Target, a TonB C-terminal domain-containing protein from Flavobacteriaceae: MIKKLTFVLVAILTTQWAFTQEKETEDIPLSYVMVTPIYPGCEDETNNYFRKSCFSKKINEHFFEYFDVRKATKKTKLKPGKYKIYISFVVNTEGKITKIKTSAPHKNIEKEARRVMSFLPKITPGKINGLPSDVPFSLPVLFEITR
Starting design, an 81-residue minibinder: MRTYTFRARRASGRVYDITLTILEIEAERRGRRRRVRFLLRVELGEGIRFYYDDDEEFEDADPDDDEERVYESVYNFLRGR

Co-folded model of the target and the binder:
């Protein structure tokens, strides 16, 4: 009697574990799928390469429109030559530009570059594996003083 | 080396004589499309120049027109058209 009950109990438990043991693929490499943030006017770009390219163009247009070169370079005493403005920032999960950092050969140039970056339009957030995510960017701006 | 010059008013209210110059240009065929990479110099006068590296993609483009198409694309982009 007890041996028959024990036999049935063991068979049921073994069968349940066999059925509940799914073929779990231990998925160690997570597929990293990033979707680049989308700048207004770049919605028709179909992949990350073109979205980044369009983003860079829009940033350069924004700089060209709003960066007051005369104000930024006045009294800098920079010699003729080629210079870089390094800009880094984060597009956050709300599509806002945050954590703006600028590095340039003079503080007046850094200040004007930061001012220009501070009023970029709202951007469609980037995604990592389908989730809105903070996406860092960095870009150089090359300029030259010829006299 | 060709240049392209036009006037544009910027947000400061200042009007600039803007000169565009393609300094380097390189193209790659991708099926019926051409990807054109370029280094562009933008001159705003008063001894100030900006440089940026970019690309464009053109469909069914004659390779002899790559430079003109880049100038047209950049001009339209900077003019907001």
């Amino acid at each position: 009697m007890i041996k028959k009950l024990t036999f049935v109990l063991v068979a049921i438990l073994t069968t349940q574990w066999a059925f509940t043991q799914e073929k779990e693929t231990e998925d160690i490499p997570l597929s990293y799928v990033m979707v680049t943030p989308i700048y207004p006017g770049c919605e028709d770009e179909t992949n990350n390469y073109f979205r980044k390219s369009c983003f860079s163009k829009k940033i350069n247009e924004h700089f060209f429109e709003y960066f007051d070169v005369r104000k930024a370079t006045k009294k800098t005493k920079l010699k003729p030559g080629k210079y870089k403005i390094y800009i880094s920032f984060v597009v956050n999960t709300e599509g806002k530009i945050t954590k703006i950092k600028t590095s340039a050969p003079h503080k007046n140039i850094e200040k004007e570059a930061r001012r220009v970056m501070s009023f970029l339009p709202k951007i469609t957030p980037g995604k990592i594996n389908g989730l809105p995510s903070d996406v860092p960017f960095s870009l150089p701006v090359l300029f030259e003083i010829t006299r | 080396m060709r240049t392209y010059t036009f006037r544009a008013r910027r947000a400061s209210g200042r009007v600039y004589d803007i000169t565009l110059t393609i300094l380097e240009i390189e193209a790659e065929r991708r099926g019926r499309r051409r990807r054109v990479r370029f280094l562009l110099r933008v001159e705003l006068g008063e001894g100030i120049r900006f440089y940026y590296d970019d690309d464009e993609e053109f469909e069914d483009a004659d390779p002899d027109d790559d430079e003109e198409r880049v100038y047209e694309s950049v001009y339209n982009f900077l003019r907001g058209r």

The site on the target is mixed. Helical residues from Y49 to R70 offer aromatic rings (Y49, F50, F64), acids (E61, E65) and bases (K57, R70). Beside them runs a strand, V141 to I145. The starting binder lays its strand 4 along that strand: R49 and Y51 pair backbone to backbone with the target's E144 and L142, and G47 in the preceding loop does the same with T146. Its strands 1 to 3 and helix 1 cover the helical part.

Every structure and outcome here is a model's prediction; none has been tested in the laboratory.

## Trial 1

The current lead is the starting design. Classify the I48V, D54L, D55P variant, all strand 4 substitutions, as affinity-enhancing, affinity-reducing or neutral toward the target.

Prediction: affinity-enhancing, and the variant becomes the current lead. V48 still packs on the target's V69, as I48 did. D54 and D55 only skimmed the target; L54 now packs on K57 and P55 on S53. Perhaps the nonpolar side chains simply make fuller contact than the acids, but the three shares cannot be separated.

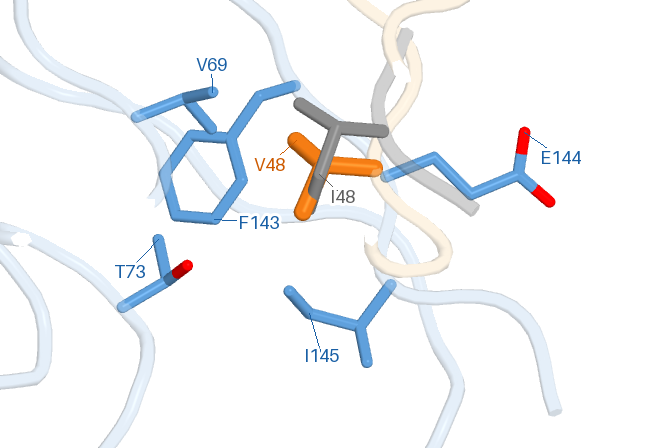
Close-up of I48V, with the old side chain gray, the new one orange and the target's residues, including V69 and F143, blue. The close-ups each come from a single predicted structure, whose polar contacts are dashed; the discussion ignores those that don't recur across predictions.

## Trial 2

Is binding to the target diminished in the R10L, S12N, V15E variant (strand 1, a loop and strand 2)?

Prediction: yes, diminished; the lead stays. R10 loses its salt bridge with the target's E65, though L10 still packs there. N12 only grazes D68, where S12 had packed, and position 15 has no steady contact either way. The binder also shifts, and R14, Y16 and L44 lose packing on R70 or V69. That wider loss may matter more than any single substitution.

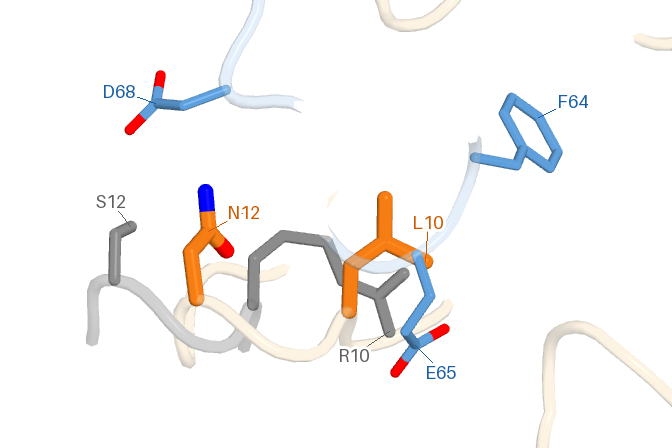
Close-up of R10L and S12N beside the target's F64, E65 and D68.

## Trial 3

Consider Y52E with F77V, in strand 4 and helix 1. Does the pair raise, lower or preserve binding to the target?

Prediction: lowers it, by a large margin, so the lead is unchanged. Y52 packed on the target's N60 and F77 on E61. The variant has no reliable predicted pose, so its new contacts cannot be read. One possible reason is that an acid suits position 52 poorly, but F77V may share the blame.

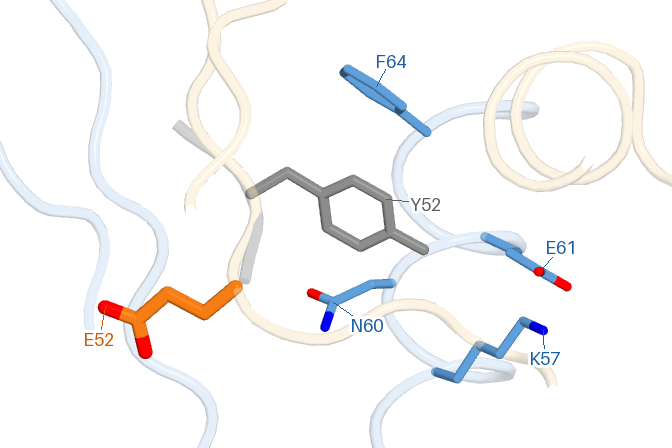
Close-up of Y52E, the variant laid onto the earlier design's pose, near the target's K57, N60, E61 and F64.

## Trial 4

Give me a call on Y52L with E57V, both in strand 4: keep, cut or indifferent?

Prediction: keep; binding improves, and this is the new current lead. Y52 packed on the target's N60; L52 packs on N60 and F64. V57 still packs on F50, as E57 did. Elsewhere, R10 trades its salt bridge with E65 for side-chain H-bonds to the backbone of F64 and F67, and E28 gains an H-bond to Y49. Nonpolar leucine plausibly suits F64, though E57V may contribute.

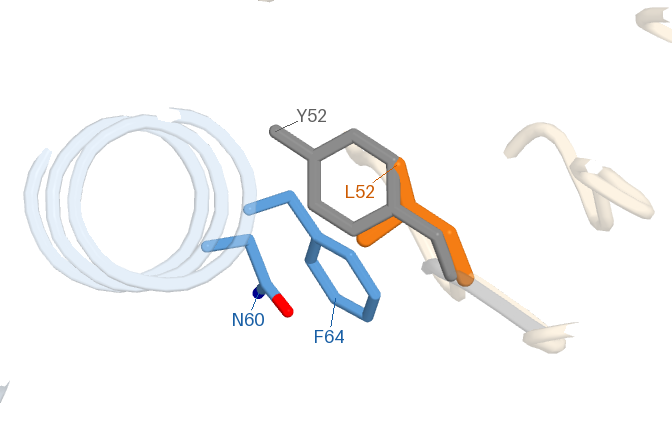
Close-up of Y52L, the old binder laid onto the new pose, with the target's N60 and F64.

## Trial 5

Does the L78R variant, changed in helix 1, still hold onto the target as well as before?

Prediction: no, it holds on less well, and the lead stands. L78 packs on the target's F64; R78 finds no steady partner. A new backbone H-bond from A11 to E65 does not make up for it. With only one substitution, the loss belongs to L78R: a charged side chain is probably a poor substitute for a nonpolar one beside F64.

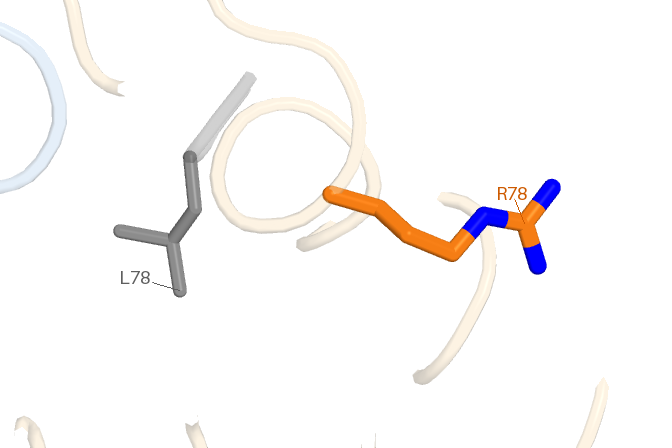
Close-up of L78R, the old binder laid onto the new pose.

## Trial 6

Is the binding of the binder to the target lower or higher after R30D and R49Q, in strands 2 and 4?

Prediction: lower; the lead is kept. R30 packed on the target's Y49 and F50, while D30 touches nothing steadily. Q49 keeps the backbone pairing, an H-bond and packing with E144, but not R49's salt bridge. Losing that positive charge opposite E144 is a likely cost, though R30D could account for some or all of the drop.

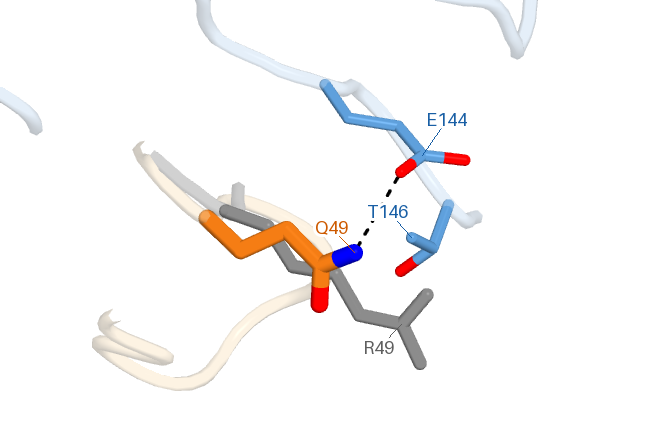
Close-up of R49Q with the target's E144 and T146.

## Trial 7

Classify the L44R, L54M variant (strands 3 and 4) as affinity-enhancing, affinity-reducing or neutral toward the target.

Prediction: affinity-reducing, strongly; the lead does not change. L44 packed on the target's V69. R44 instead packs on F64 and its side chain H-bonds to the backbone of F64 and F67, contacts that R10 made before. R10 moves to E65, and the whole pose shifts. M54 still packs on K57, as L54 did. The long, charged R44 probably disturbs a nonpolar spot, but the pair was tried together.

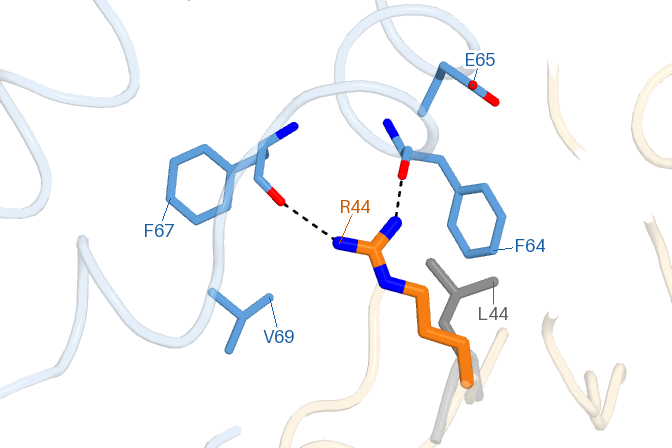
Close-up of L44R, the old binder laid onto the new pose, with the target's F64, E65, F67 and V69.

## Trial 8

Is binding to the target diminished in the R14K, R32N, R33W variant (strand 2, a loop and strand 3)?

Prediction: yes, diminished, and the lead remains. K14 keeps R14's salt bridge with the target's D68 and its packing on R70. Position 32 makes no steady contact before or after. W33 packs on Y49 and F50 but gives up R33's salt bridge with E45. The pose shifts too, costing E28 its H-bond to Y49. The lost charge pairing at E45 is one plausible reason.

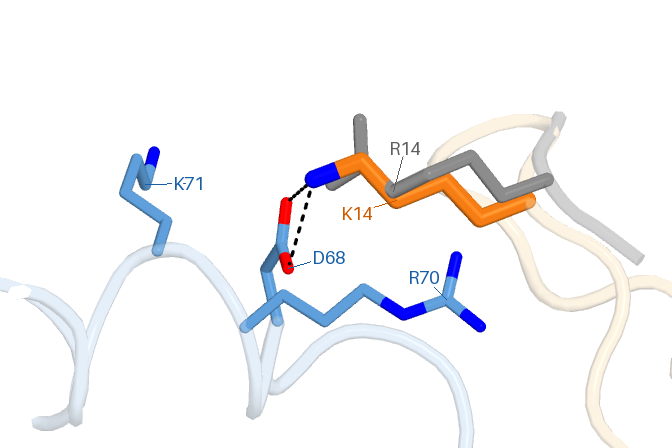
Close-up of R14K with the target's D68, R70 and K71.

## Trial 9

Consider R10L with P55E, in strands 1 and 4. Does the pair raise, lower or preserve binding to the target?

Prediction: preserves it; with no gain, the lead is retained. L10 packs on the target's F64 in place of R10's H-bonds to the backbone of F64 and F67. E55 H-bonds to S53 and packs on it, but drops P55's contacts with S56 and K57. A11 regains backbone pairing with E65, while L52 and L54 lose packing on N60 and K57. Gains and losses may cancel, and one substitution could be masking the other.

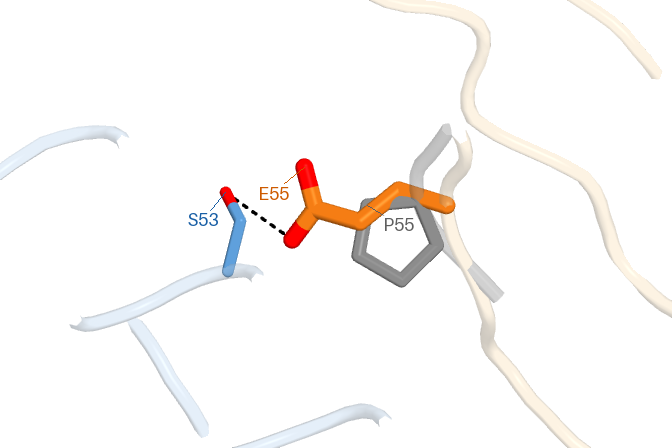
Close-up of P55E, the old binder laid onto the new pose, with the target's S53.

## Trial 10

Give me a call on E56D, in strand 4: keep, cut or indifferent?

Prediction: cut; binding worsens, and the lead holds. E56 packs on the target's K57 and forms a salt bridge with it, with the like charge of E61 nearby. D56 keeps both K57 contacts, so the local contacts do not explain the drop. Aspartate's shorter side chain may serve K57 less well. Elsewhere, R10 swings back to E65 and R35 loses packing on S53.

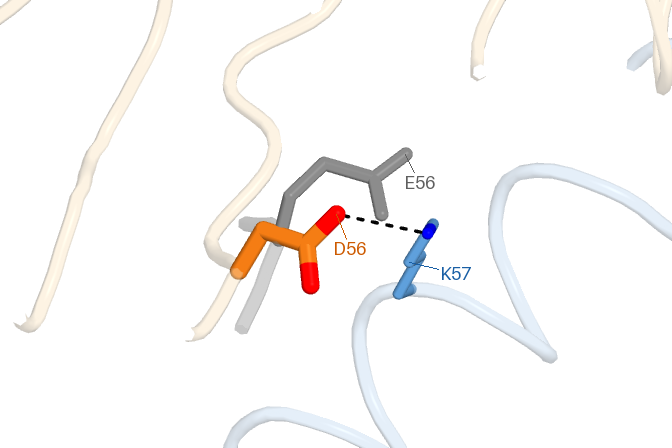
Close-up of E56D with the target's K57.

## Trial 11

Does the E28D, R49L, L52K variant (strand 2, then two sites in strand 4) still hold onto the target as well as before?

Prediction: no, it holds on far less well; the lead is untouched. In the lead, E28 H-bonds to the target's Y49, R49 forms a salt bridge with E144, and L52 packs on N60 and F64. No trustworthy pose emerges for the variant, so what replaces these contacts is unknown. Charge at position 52 is a suspect, as in trial 3, but the three changes cannot be told apart.

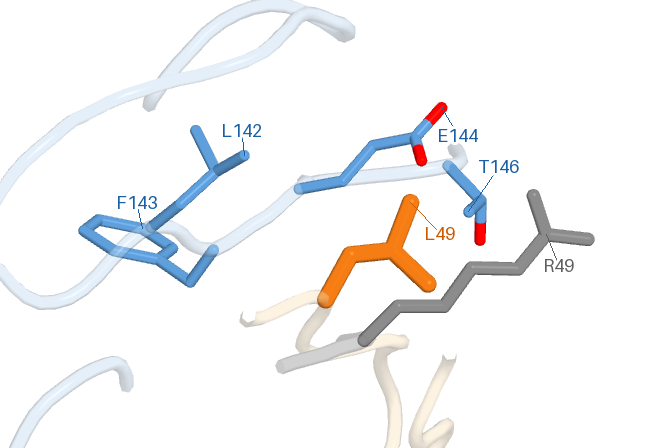
Close-up of R49L, the variant laid onto the earlier design's pose, with the target's L142, F143, E144 and T146.

## Trial 12

Is the binding of the binder to the target lower or higher after A11H, R29I and F77Y, in a loop, strand 2 and helix 1?

Prediction: lower; the lead stays put. H11 packs on the target's E65 as well as Y66, and Y77 on E65 as well as E61. Position 29 has no steady contact in either version. These fuller contacts do not explain the decline. The one visible cost is R14's salt bridge with D68, which disappears.

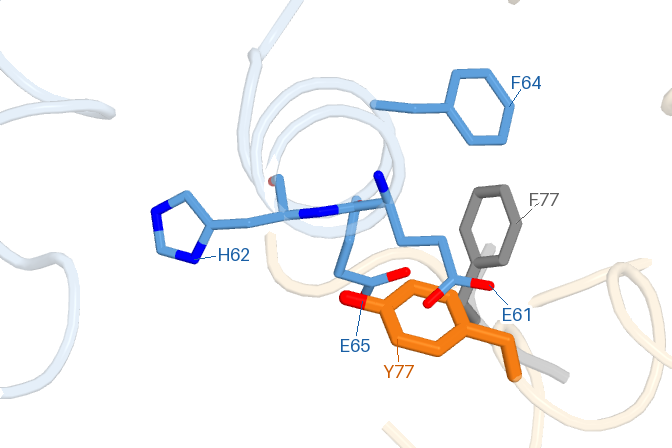
Close-up of F77Y with the target's E61, H62, F64 and E65.

## Trial 13

Classify the A11E, E28A, E46K variant (a loop, strand 2 and another loop) as affinity-enhancing, affinity-reducing or neutral toward the target.

Prediction: affinity-reducing, by a wide margin, so the lead is not replaced. E11 still packs on the target's Y66. A28 loses E28's H-bond to Y49. K46 sits against R70, where E46 had formed a salt bridge. Swapping attraction for repulsion at R70 probably hurts, although the other two substitutions may add to it.

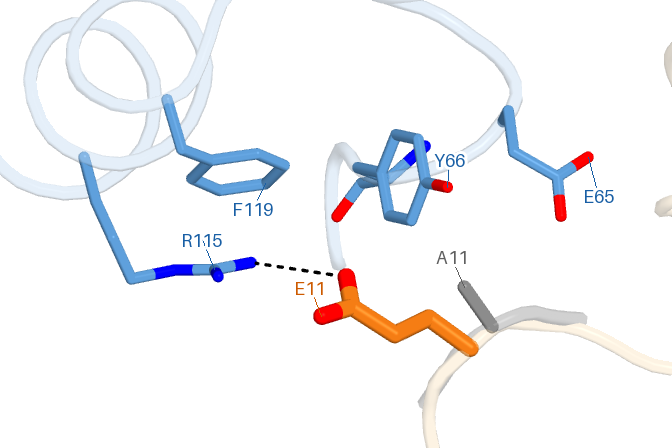
Close-up of A11E with the target's E65, Y66, R115 and F119.

## Trial 14

Is binding to the target diminished in the R14S, E56W, F77H variant (strand 2, strand 4 and helix 1)?

Prediction: yes, diminished; the lead carries on. S14 still packs on the target's R70 but loses the salt bridge with D68. W56 packs on K57 without E56's salt bridge. H77 keeps F77's packing on E61 and adds an H-bond. Two lost charge pairs may outweigh that addition, though the contributions are not isolated.

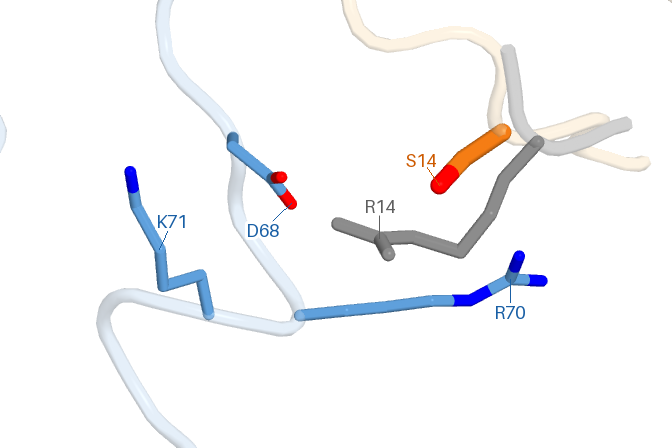
Close-up of R14S with the target's D68, R70 and K71.

## Trial 15

Consider E46Q, in the loop before strand 4. Does it raise, lower or preserve binding to the target?

Prediction: lowers it, and the lead survives. E46 packs on the target's R70 and forms a salt bridge with it; Q46 leaves R70 and only grazes R147. R10 regains its salt bridge with E65, but L52 loses packing on N60. Neutral glutamine cannot pair charges with R70, which probably explains much of the loss.

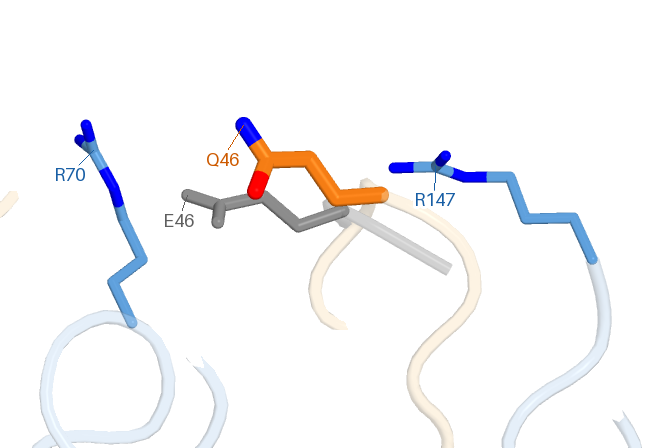
Close-up of E46Q with the target's R70 and R147.

## Trial 16

Give me a call on F77D, in helix 1: keep, cut or indifferent?

Prediction: cut; binding worsens, and the lead is unaltered. F77 packs on the target's E61. D77 loses that packing and brings a like charge near E61, so repulsion is the likely reason. A11 gains a backbone H-bond to E65, while R10 loses its side-chain H-bond to the backbone of F67.

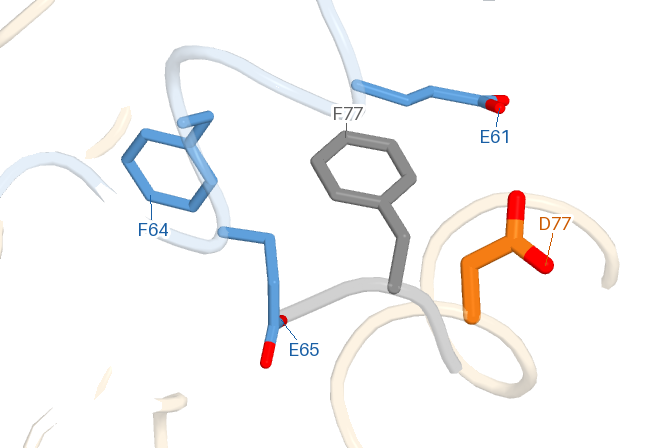
Close-up of F77D with the target's E61, F64 and E65.

## Trial 17

Does the F50M variant, changed in strand 4, still hold onto the target as well as before?

Prediction: yes, and even better; it takes over as the current lead. F50 packed on the target's F64, F67, V69, V141 and F143, whereas M50 keeps only the first three. Contacts at this position therefore do not explain the gain. New backbone H-bonds from A11 to E65 and from D53 to N60 may help.

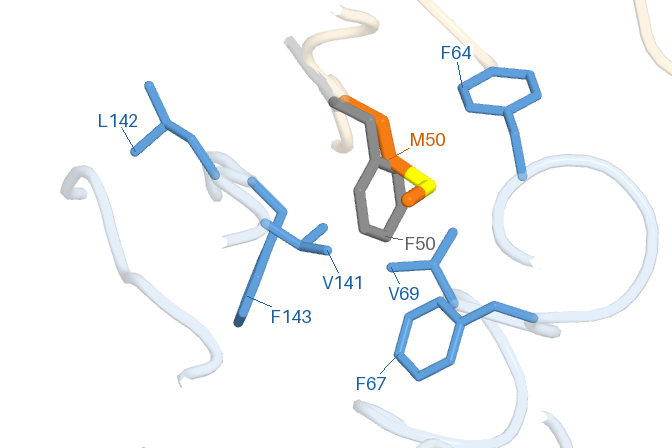
Close-up of F50M with the target's F64, F67, V69, V141, L142 and F143.

## Trial 18

Is the binding of the binder to the target lower or higher after V48L, M50F and E56Q, all in strand 4?

Prediction: lower; the trial 17 design remains the lead. L48 packs on the target's R70 instead of V69. F50 returns, regaining V141 and adding F63. Q56 still packs on K57 but has no salt bridge. That missing charge pair is a plausible cost, and the return of F50 also fits trial 17, but the substitutions came together.

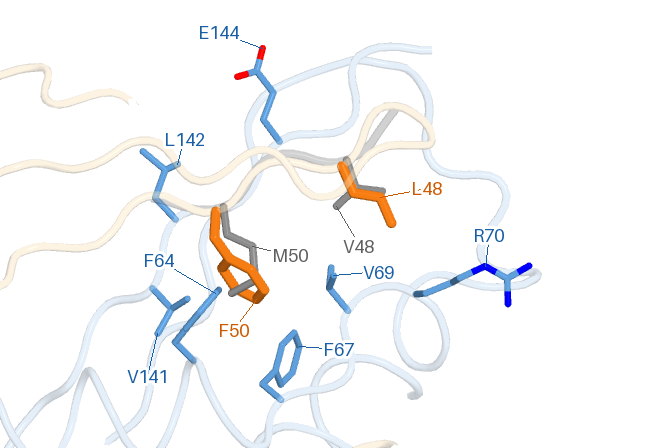
Close-up of M50F and V48L with the target's F64, F67, V69, R70, V141, L142 and E144.

## The overall best

The best design is the lead from trial 17, predicted to bind far better than the start. It carries I48V, F50M, Y52L, D54L, D55P and E57V.

Final design: MRTYTFRARRASGRVYDITLTILEIEAERRGRRRRVRFLLRVELGEGVRMYLDLPEVFEDADPDDDEERVYESVYNFLRGR

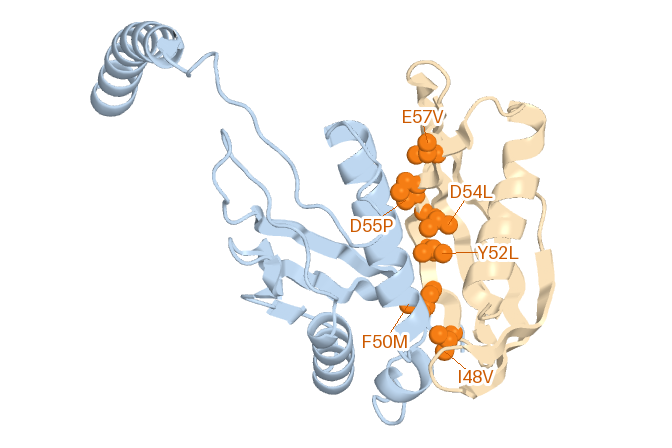
The whole final complex, target pale blue and binder pale orange, with side chains that differ from the start shown as orange spheres.

## What this target wants from a binder

The predictions favor a strand 4 that pairs its backbone with the target's L142 and E144, with G47 pairing with T146. They favor nonpolar side chains along that strand: valine at 48, methionine at 50 and leucine at 52 and 54. Only F50M was isolated. Charge at 52 accompanied large losses twice, each time with other changes. Proline at 55 came in with a gain, yet glutamate there was tolerated alongside R10L.

Acids are favored at 46, facing the target's R70, and at 56, facing K57. Single substitutions support both, and at 56 even aspartate is predicted to be worse than glutamate. Arginine at 49, opposite E144, looks valuable, but its replacements were never tested alone.

In helix 1, the predictions favor leucine at 78 beside F64 and phenylalanine at 77 near E61. Arginine at 78 and aspartate at 77 each lower predicted binding alone. The other replacements at 77 also came with losses, but in combinations.

Best avoided, then, are a positive charge facing R70, a negative one facing E61, and charge beside F64 at 78. Arginine at 44 also looks risky, with less certainty. Position 10 seems more forgiving: leucine there came with a loss once and no change once.